Client: The surface this antibody Fv covers is a patch of helix, strand and loop on UPF0235 protein H0X00_16105 from Sporichthya sp.

Target: MRVAIRVRPGSTRARVGGVHAEALVVQVSERAVDGKATEAALRALAAAFGVPRREIRLVSDPTSRNKVVAVTGDPVAL

Starting Fv: VH: QVQLVQSGAEVKKPGASVKVSCKASGYTFTKYIIVWVRQAPGQGLEWMGDLYPGDGKPFYSENFKGRVTMTRDTSTSTVYMELSSLRSEDTAVYYCARYDPKKKALDHWGQGTLVTVSS VL: DIQMTQSPSSLSASVGDRVTITCQASQDVGRFLSWYQQKPGKAPKLLIYYADRLEDGVPSRFSGSGSGQDYTLTISSLQPEDFATYYCLQGYDLTDTFGQGTKLEIK

A model of the two together, with the target as the first chain:
């Protein structure tokens, strides 16, 4: 399945939840440098879906904080 | 019936490269991640990386950074692992295994490929 | 990387014994933990997946338990064919990590 996400870097904690412009909000503490915030967001998303990180695949990576990801396995939680 | 059949044993010199194949059958090739694991003689199992045949995108262990390349050919349902700049400590049995996303585990393994690196 | 500490490294036991093998992860691995059996000259074989689920065709004397950082494989009544090396694997992170293995030998 595919999910649109909005990444919010530099938060005080990692969190998945809420909606911004029809995208799932993913907060991470990492800064928006060299893909670190993106990787942290994918890890947070994997944890929220109850799947291992390898099952989260970045489908589209515009240079903005708006991304589309694919979940290739069945979520265990959520 | 799920099968992973690997290419035969190889003997290599230090500095050479080896390319091991893993041919999948009995399931939808593009839906399952393939993981590569090696085992040096008398040692434990070491994860090398994986590849999702659906998108051809690999993830590599930092221990093999710059020396490993994983690819696939969807027309033959085959994944490849290539290890370059071989050293004597790369002597091992190399396994491919299928990651089942329902089980979150490696449910089927190839028979292993012995690669011997000696001068 | 997540470190997996497997205990014991080796174990001698008799047919009929109850055997317990543990794995401790350096962080919570979310029950993405599996157990494998390997006999000499053969590929590993999946026994337990998702911490406590039995793979099809594996005898019911094998069981898994645990969550978070601490996981256990139990063989309730050891059989002659169970003498092998056992590995845990965490699959939580991008970098899979095996435990160092437990060699189970006949006493």
């Amino acid at each position: 399945m595919r999910v649109a996400i909005r990444v919010r870097p530099g938060s005080t904690r990692a969190r998945v939840g809420g909606v911004h412009a029809e995208a799932l909000v993913v907060q991470v503490s990492e800064r928006a440098v060299d893909g670190k915030a993106t990787e942290a967001a994918l890890r947070a998303l994997a944890a929220a879906f109850g799947v291992p990180r390898r099952e989260i695949r970045l489908v589209s990576d515009p240079t903005s904080r708006n991304k589309v990801v694919a979940v290739t396995g069945d979520p265990v939680a959520l | 019936q799920v099968q992973l059949v690997q290419s035969g044993a190889e003997v290599k010199k230090p500095g050479a490269s080896v390319k091991v194949s893993c041919k999948a059958s009995g399931y939808t090739f593009t839906k399952y991640i393939i993981v590569w694991v090696r085992q040096a003689p008398g040692q434990g199992l070491e994860w090398m990386g994986d590849l999702y045949p659906g998108d051809g995108k690999p993830f590599y262990s930092e221990n093999f950074k710059g020396r490993v390349t994983m690819t696939r050919d969807t027309s033959t349902s085959t994944v490849y692992m290539e290890l370059s700049s071989l050293r004597s400590e790369d002597t091992a049995v190399y396994y491919c295994a299928r990651y089942d996303p329902k089980k979150k585990a490696l449910d089927h393994w190839g028979q292993g490929t012995l690669v011997t690196v000696s001068s | 990387d997540i470190q997996m500490t497997q205990s014991p490294s080796s174990l001698s036991a008799s047919v009929g014994d109850r055997v317990t093998i543990t794995c401790q992860a350096s962080q919570d691995v979310g029950r993405f933990l599996s157990w494998y059996q390997q006999k000499p000259g053969k590929a590993p074989k999946l026994l337990i997946y998702y911490a406590d689920r039995l793979e099809d065709g594996v005898p019911s004397r094998f069981s898994g338990s645990g969550s978070g950082q601490d996981y256990t494989l139990t063989i309730s009544s050891l059989q002659p064919e169970d003498f092998a090396t056992y590995y845990c694997l965490q699959g939580y992170d991008l970098t899979d990590t095996f435990g160092q293995g437990t060699k189970l030998e006949i006493k």

Consultant: All structures and binding outcomes here come from computation, not measurement. H: and L: mark the binder's heavy and light chains, unprefixed residues are the target's, and numbering is sequential along each chain. Each candidate is built on and compared with the template, the best design so far.

Client: What does L:Gly91Val do? This CDR-L3 glycine only grazes Pro52.

Consultant: Predicted binding is improved, and this becomes the template. Valine lightly touches Pro52 and Arg54, while L:Leu94 gains packing against Arg54. Replacing flexible glycine may steady the loop.

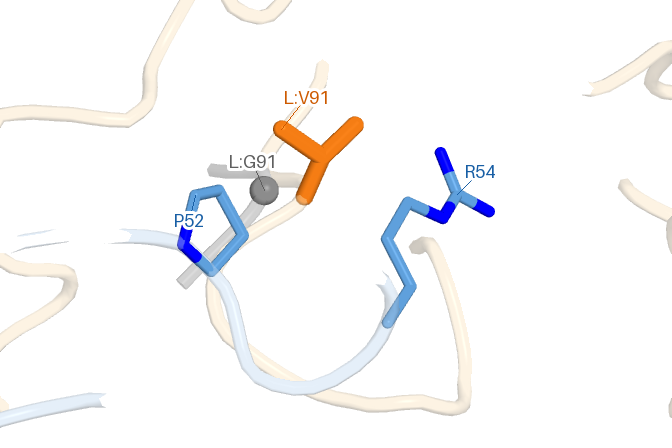
L:Gly91Val near Pro52 and Arg54, with the old side chain gray, the new one orange and target residues blue. Here and below, any dashes link polar atoms that lie close in one sampled model; the discussion ignores those that don't recur across predictions.

Client: And H:Pro101Tyr + L:Tyr92Trp? The proline brushes Glu55, Gly73 and Asp74; the tyrosine makes a backbone-to-backbone hydrogen bond with Arg53.

Consultant: Computed binding goes down. H:Tyr101 rests against Gly73, and L:Trp92 keeps the bond while reaching Ala47. These added contacts don't explain the loss.

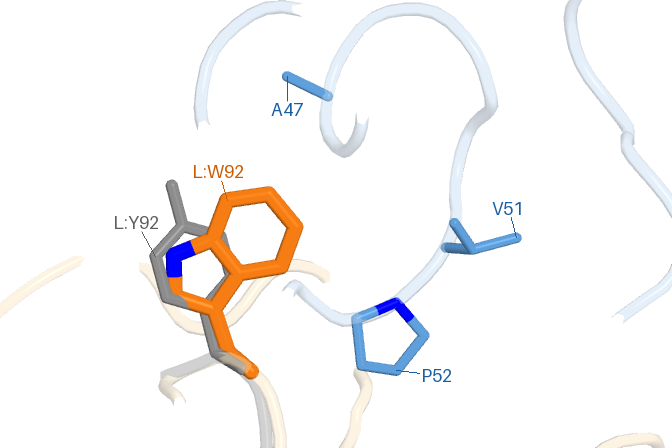
L:Tyr92Trp with Ala47, Val51 and Pro52.

Client: What about H:Tyr32Arg + H:Tyr99Asp? H:Tyr32 has no steady target contact, while H:Tyr99 lies against Arg54 and Glu55, hydrogen-bonding to the latter.

Consultant: The predicted effect is strongly negative, and no reliable binding arrangement emerges. Trading the ring for an acid near Glu55 is a plausible cause, though the arginine may contribute.

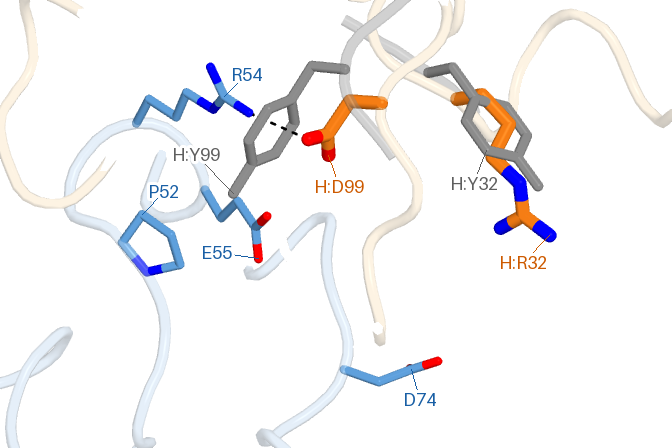
H:Tyr32Arg + H:Tyr99Asp with Pro52, Arg54, Glu55 and Asp74.

Client: H:Asp50 in CDR-H2 forms a salt bridge with Arg54. How does H:Asp50Lys fare?

Consultant: The modelled interaction gets much weaker, leaving the Fv's placement uncertain. Lysine probably repels the positively charged Arg54.

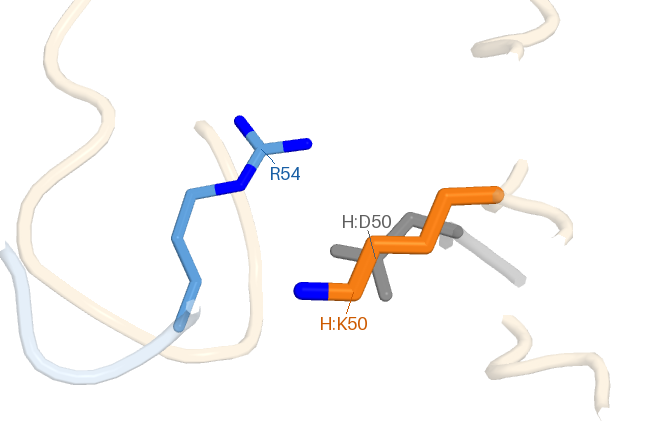
H:Asp50Lys with Arg54.

Client: And H:Asp55Asn, where the aspartate lies against Arg57 in a salt bridge?

Consultant: Predicted binding is reduced. Asparagine hydrogen-bonds to the Leu58 backbone, while Arg57 gains a bridge to H:Asp50 and contact with H:Phe59. These apparently cannot replace the original charge pair.

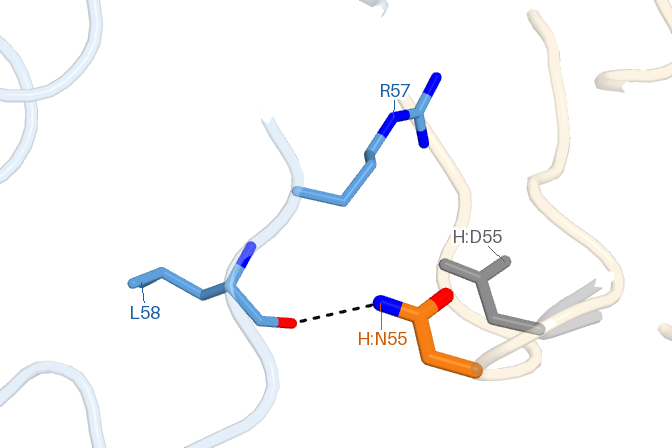
H:Asp55Asn with Arg57 and Leu58.

Client: H:Tyr52 sits against Arg57 and Thr72. What follows from H:Tyr52Ser?

Consultant: Computed binding goes down. Serine hardly reaches Arg57, and H:Lys57 loses its backbone hydrogen bond to that arginine. The ring likely helps seat the loop against the target's strand.

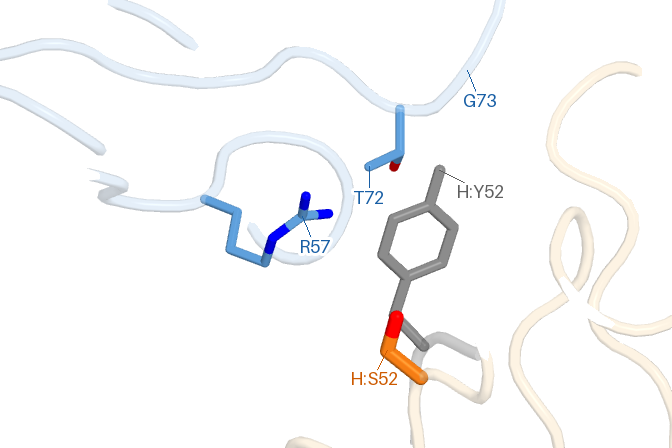
H:Tyr52Ser with Arg57, Thr72 and Gly73.

Client: Consider H:Asp50Glu + H:Lys57Asp. The aspartate pairs with Arg54; the lysine hydrogen-bonds through backbone to Arg57 and also bonds to the Leu58 backbone.

Consultant: The predicted effect is strongly negative. H:Glu50 still bridges to Arg54 and H:Asp57 bridges to Arg57, but the lysine's bonds disappear. Those bonds may outweigh an extra salt bridge, or glutamate may fit poorly.

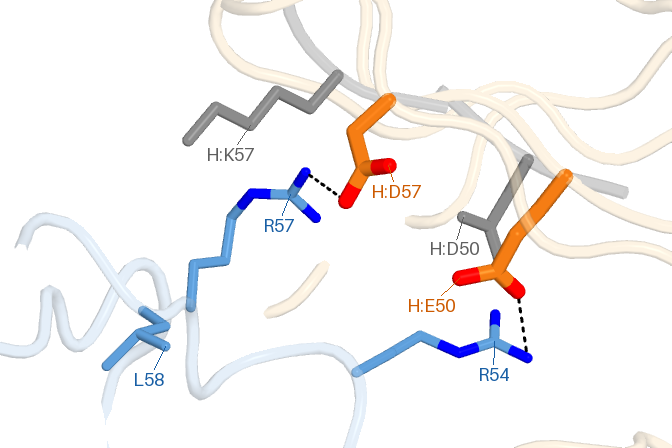
H:Asp50Glu + H:Lys57Asp with Arg54, Arg57 and Leu58.

Client: What of H:Asp50Ile + L:Val91Lys? The old residues both meet Arg54, one by salt bridge, the other by a light touch that extends to Pro52.

Consultant: Predicted binding is greatly reduced, with no dependable model of the complex. Removing an acid and adding a base around Arg54 probably makes its surroundings too positive.

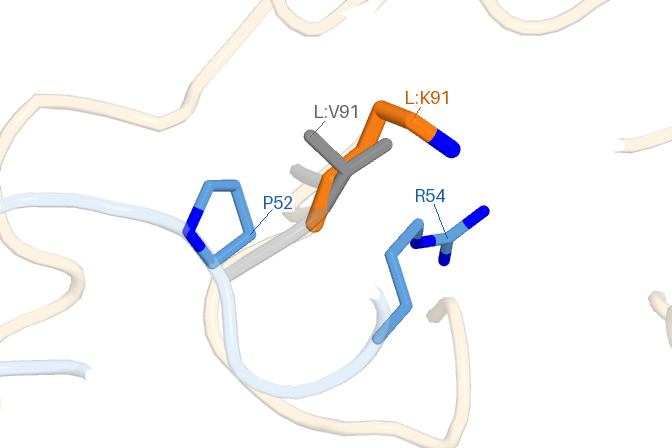
L:Val91Lys with Pro52 and Arg54.

Client: H:Lys104 in CDR-H3 lies along Pro52 and Glu55, forming a salt bridge with the glutamate, and L:Tyr92 bonds to the Arg53 backbone. How about H:Lys104Asp + L:Tyr92Trp?

Consultant: Computed binding goes down sharply, and the Fv finds no convincing position. Aspartate would repel Glu55, but the tryptophan appeared in another unfavorable pair and may share responsibility.

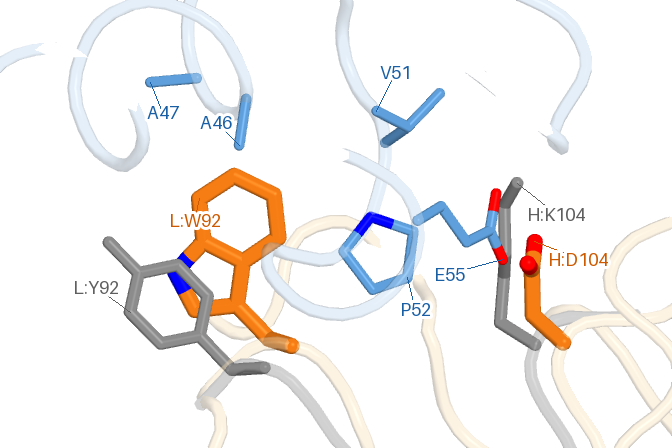
H:Lys104Asp + L:Tyr92Trp with Ala47, Pro52 and Glu55.

Client: And H:Pro101Lys + L:Leu94Ile? The proline skims Glu55, Gly73 and Asp74, and the leucine nestles against Arg53 and Arg54.

Consultant: The modelled interaction gets much weaker. Isoleucine keeps both contacts and lysine hydrogen-bonds to the Thr72 backbone, but H:Tyr52 loses Thr72. Proline's rigidity may be missed, though neither substitution is isolated.

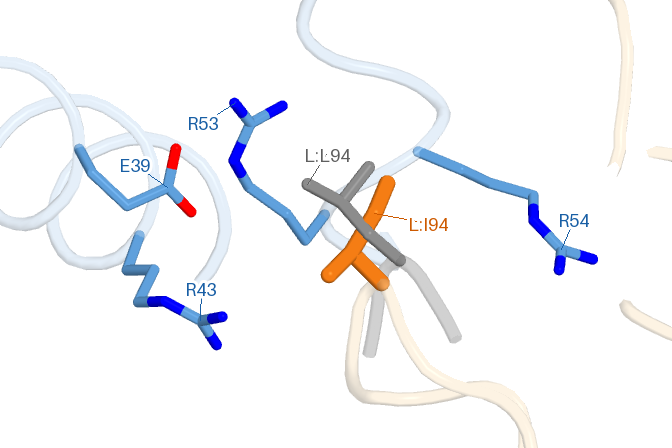
L:Leu94Ile with Glu39, Arg43, Arg53 and Arg54.

Client: What does H:Lys104Met do, given the lysine's packing against Pro52 and Glu55 and its bridge to Glu55?

Consultant: Predicted binding is greatly reduced. Methionine retains Pro52, and L:Phe32 picks up Gly50, but the Glu55 interactions vanish. Since methionine has similar length, the charged tip seems to be what matters.

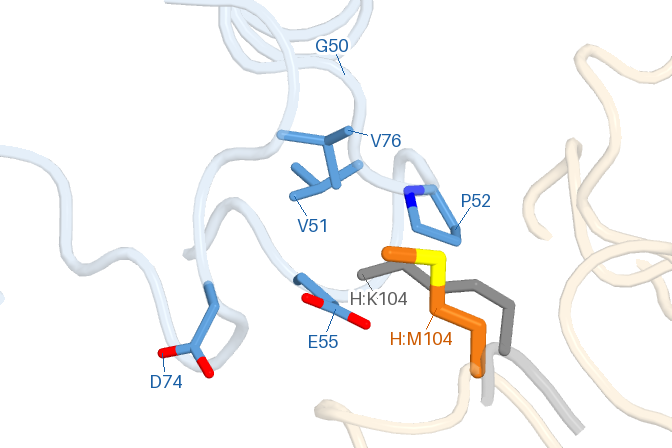
H:Lys104Met with Gly50, Pro52 and Glu55.

Client: How about H:Tyr52Glu, at the ring that contacts Arg57 and Thr72?

Consultant: The predicted effect is strongly negative, with no trustworthy placement. An acid might seem to suit Arg57, but this result and the serine's suggest the site needs a broad packing surface.

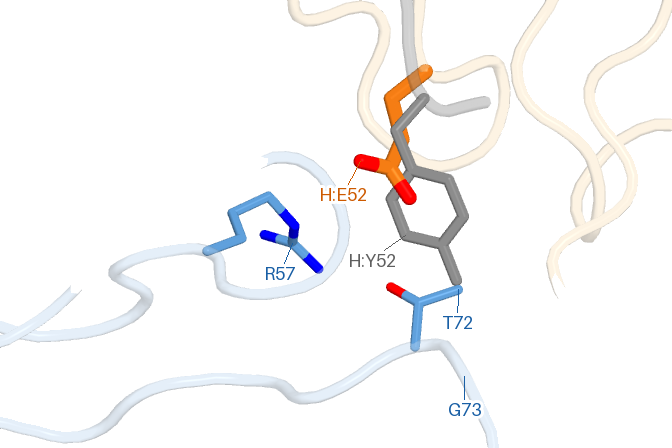
H:Tyr52Glu with Arg57, Thr72 and Gly73.

Client: And H:Asp50Tyr + H:Tyr99Glu? The aspartate bridges to Arg54; the tyrosine contacts Arg54 and hydrogen-bonds to Glu55.

Consultant: Computed binding goes down steeply, and the arrangement of the complex is unresolved. As with aspartate at H:99, the likely trouble is a lost ring and a negative charge near Glu55, though this pair alone cannot establish that.

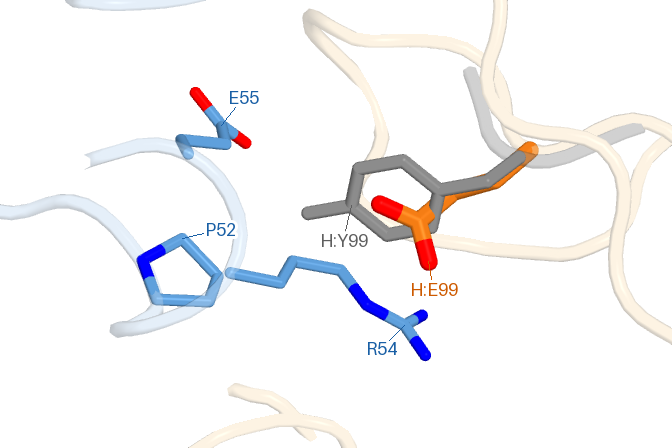
H:Tyr99Glu laid onto the earlier design's pose, with Pro52, Arg54 and Glu55.

Client: What happens with L:Val91Ile + L:Leu94Trp? The valine just reaches Pro52 and Arg54, while the leucine presses against Arg53 and Arg54.

Consultant: The modelled interaction gets far weaker, without a credible binding position. Both side chains grow, so crowding around Arg54 is possible.

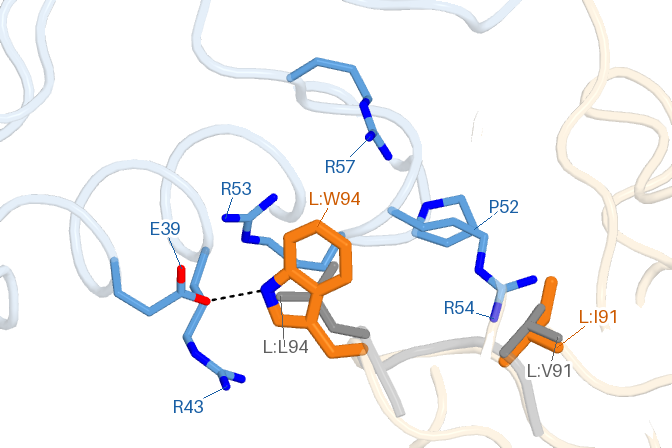
L:Val91Ile + L:Leu94Trp with Pro52, Arg53 and Arg54.

Client: And H:Asp50Tyr alone, replacing that Arg54 salt bridge partner?

Consultant: Predicted binding is essentially unchanged, so the template stays. Tyrosine and L:Val91 pack against Arg54 and L:Phe32 gains Gly50, while H:Lys57 loses its backbone bond to Arg57. Packing can apparently stand in for this bridge, which points to H:Tyr99Glu as the main liability in the earlier pair.

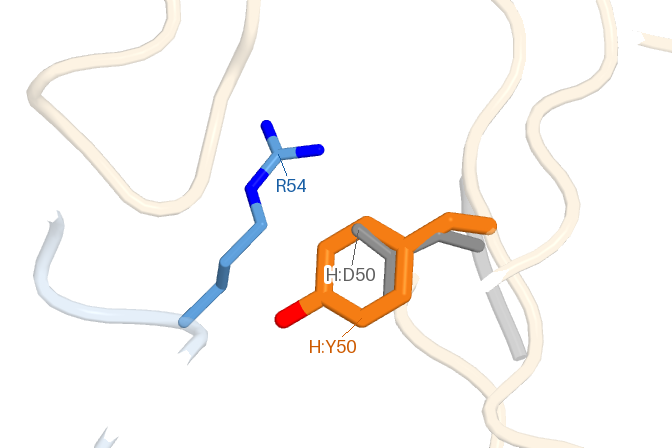
H:Asp50Tyr with Arg54.

Client: What about H:Ile33Thr + L:Tyr92Lys? The CDR-H1 isoleucine rests against Arg54, and the tyrosine shares a backbone bond with Arg53.

Consultant: The predicted effect is strongly positive, making this the template. Threonine only grazes Arg54, and lysine keeps the backbone bond, which needs no particular side chain. The contacts don't explain so large a gain, and neither substitution can be credited alone.

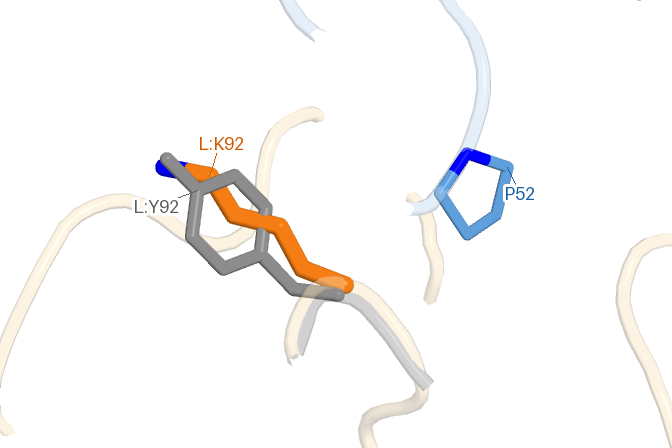
L:Tyr92Lys with Pro52.

Client: H:Lys104 now lies against Pro52, Glu55 and Val76, bridges to Glu55 and hydrogen-bonds to the Asp74 backbone. What does H:Lys104Ser do?

Consultant: Computed binding goes down sharply. Serine scarcely touches Pro52. Although H:Thr33 gains a hydrogen bond to Arg57, H:Tyr52 loses Thr72, L:Tyr50 loses Val76, and H:Lys57 loses its backbone bond to Arg57. The lysine's reach and charge seem to anchor the wider interface.

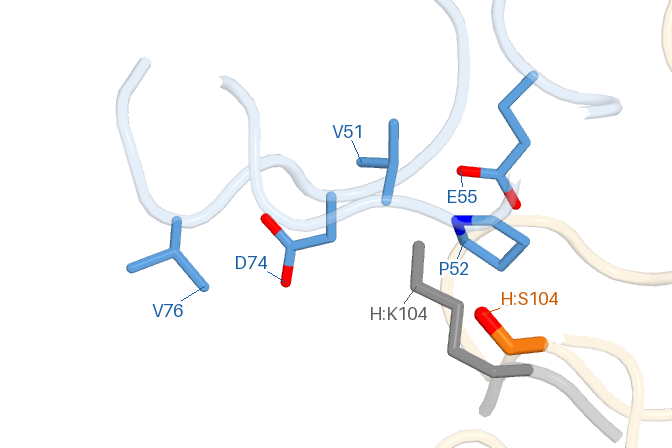
H:Lys104Ser with Pro52, Glu55, Asp74 and Val76.

Client: Which design is best overall?

Consultant: The one carrying L:Gly91Val + H:Ile33Thr + L:Tyr92Lys. Its predicted binding is greatly improved over the start, with moderate confidence in the modelled interface.

Final Fv: VH: QVQLVQSGAEVKKPGASVKVSCKASGYTFTKYTIVWVRQAPGQGLEWMGDLYPGDGKPFYSENFKGRVTMTRDTSTSTVYMELSSLRSEDTAVYYCARYDPKKKALDHWGQGTLVTVSS VL: DIQMTQSPSSLSASVGDRVTITCQASQDVGRFLSWYQQKPGKAPKLLIYYADRLEDGVPSRFSGSGSGQDYTLTISSLQPEDFATYYCLQVKDLTDTFGQGTKLEIK

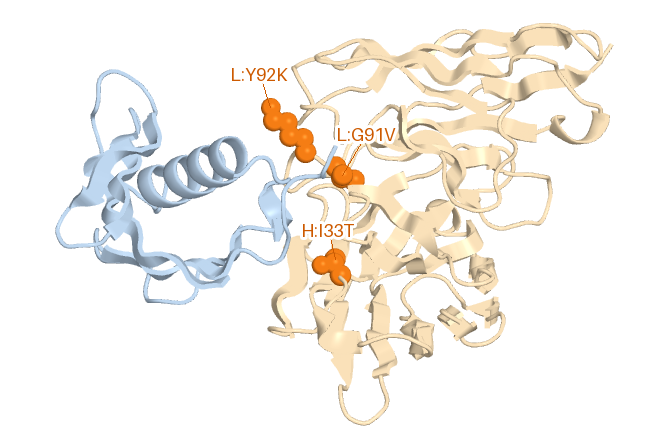
The whole final complex, with the target pale blue, the binder pale orange and side chains that differ from the start as orange spheres.

Client: What does this target want from a binder?

Consultant: The predictions favor a long, positive side chain at H:104 for Glu55, an aromatic ring at H:52 against Arg57 and Thr72, and an acid at H:55 for Arg57. Tyrosine at H:99, spanning Arg54 and Glu55, also looks important. Facing Arg54, H:50 accepts aspartate or tyrosine. The predictions also favor valine over glycine at L:91, and H:Thr33 together with L:Lys92.

The final model further pairs L:Asp93 with Arg43 and L:Asp96 with Arg54, and packs L:Phe32 against Val51 and Pro52, though none of these is probed by substitution. The results argue against placing bases beside Arg54 or acids beside Glu55, removing the H:52 ring and, more tentatively, adding bulk to the template's CDR-L3.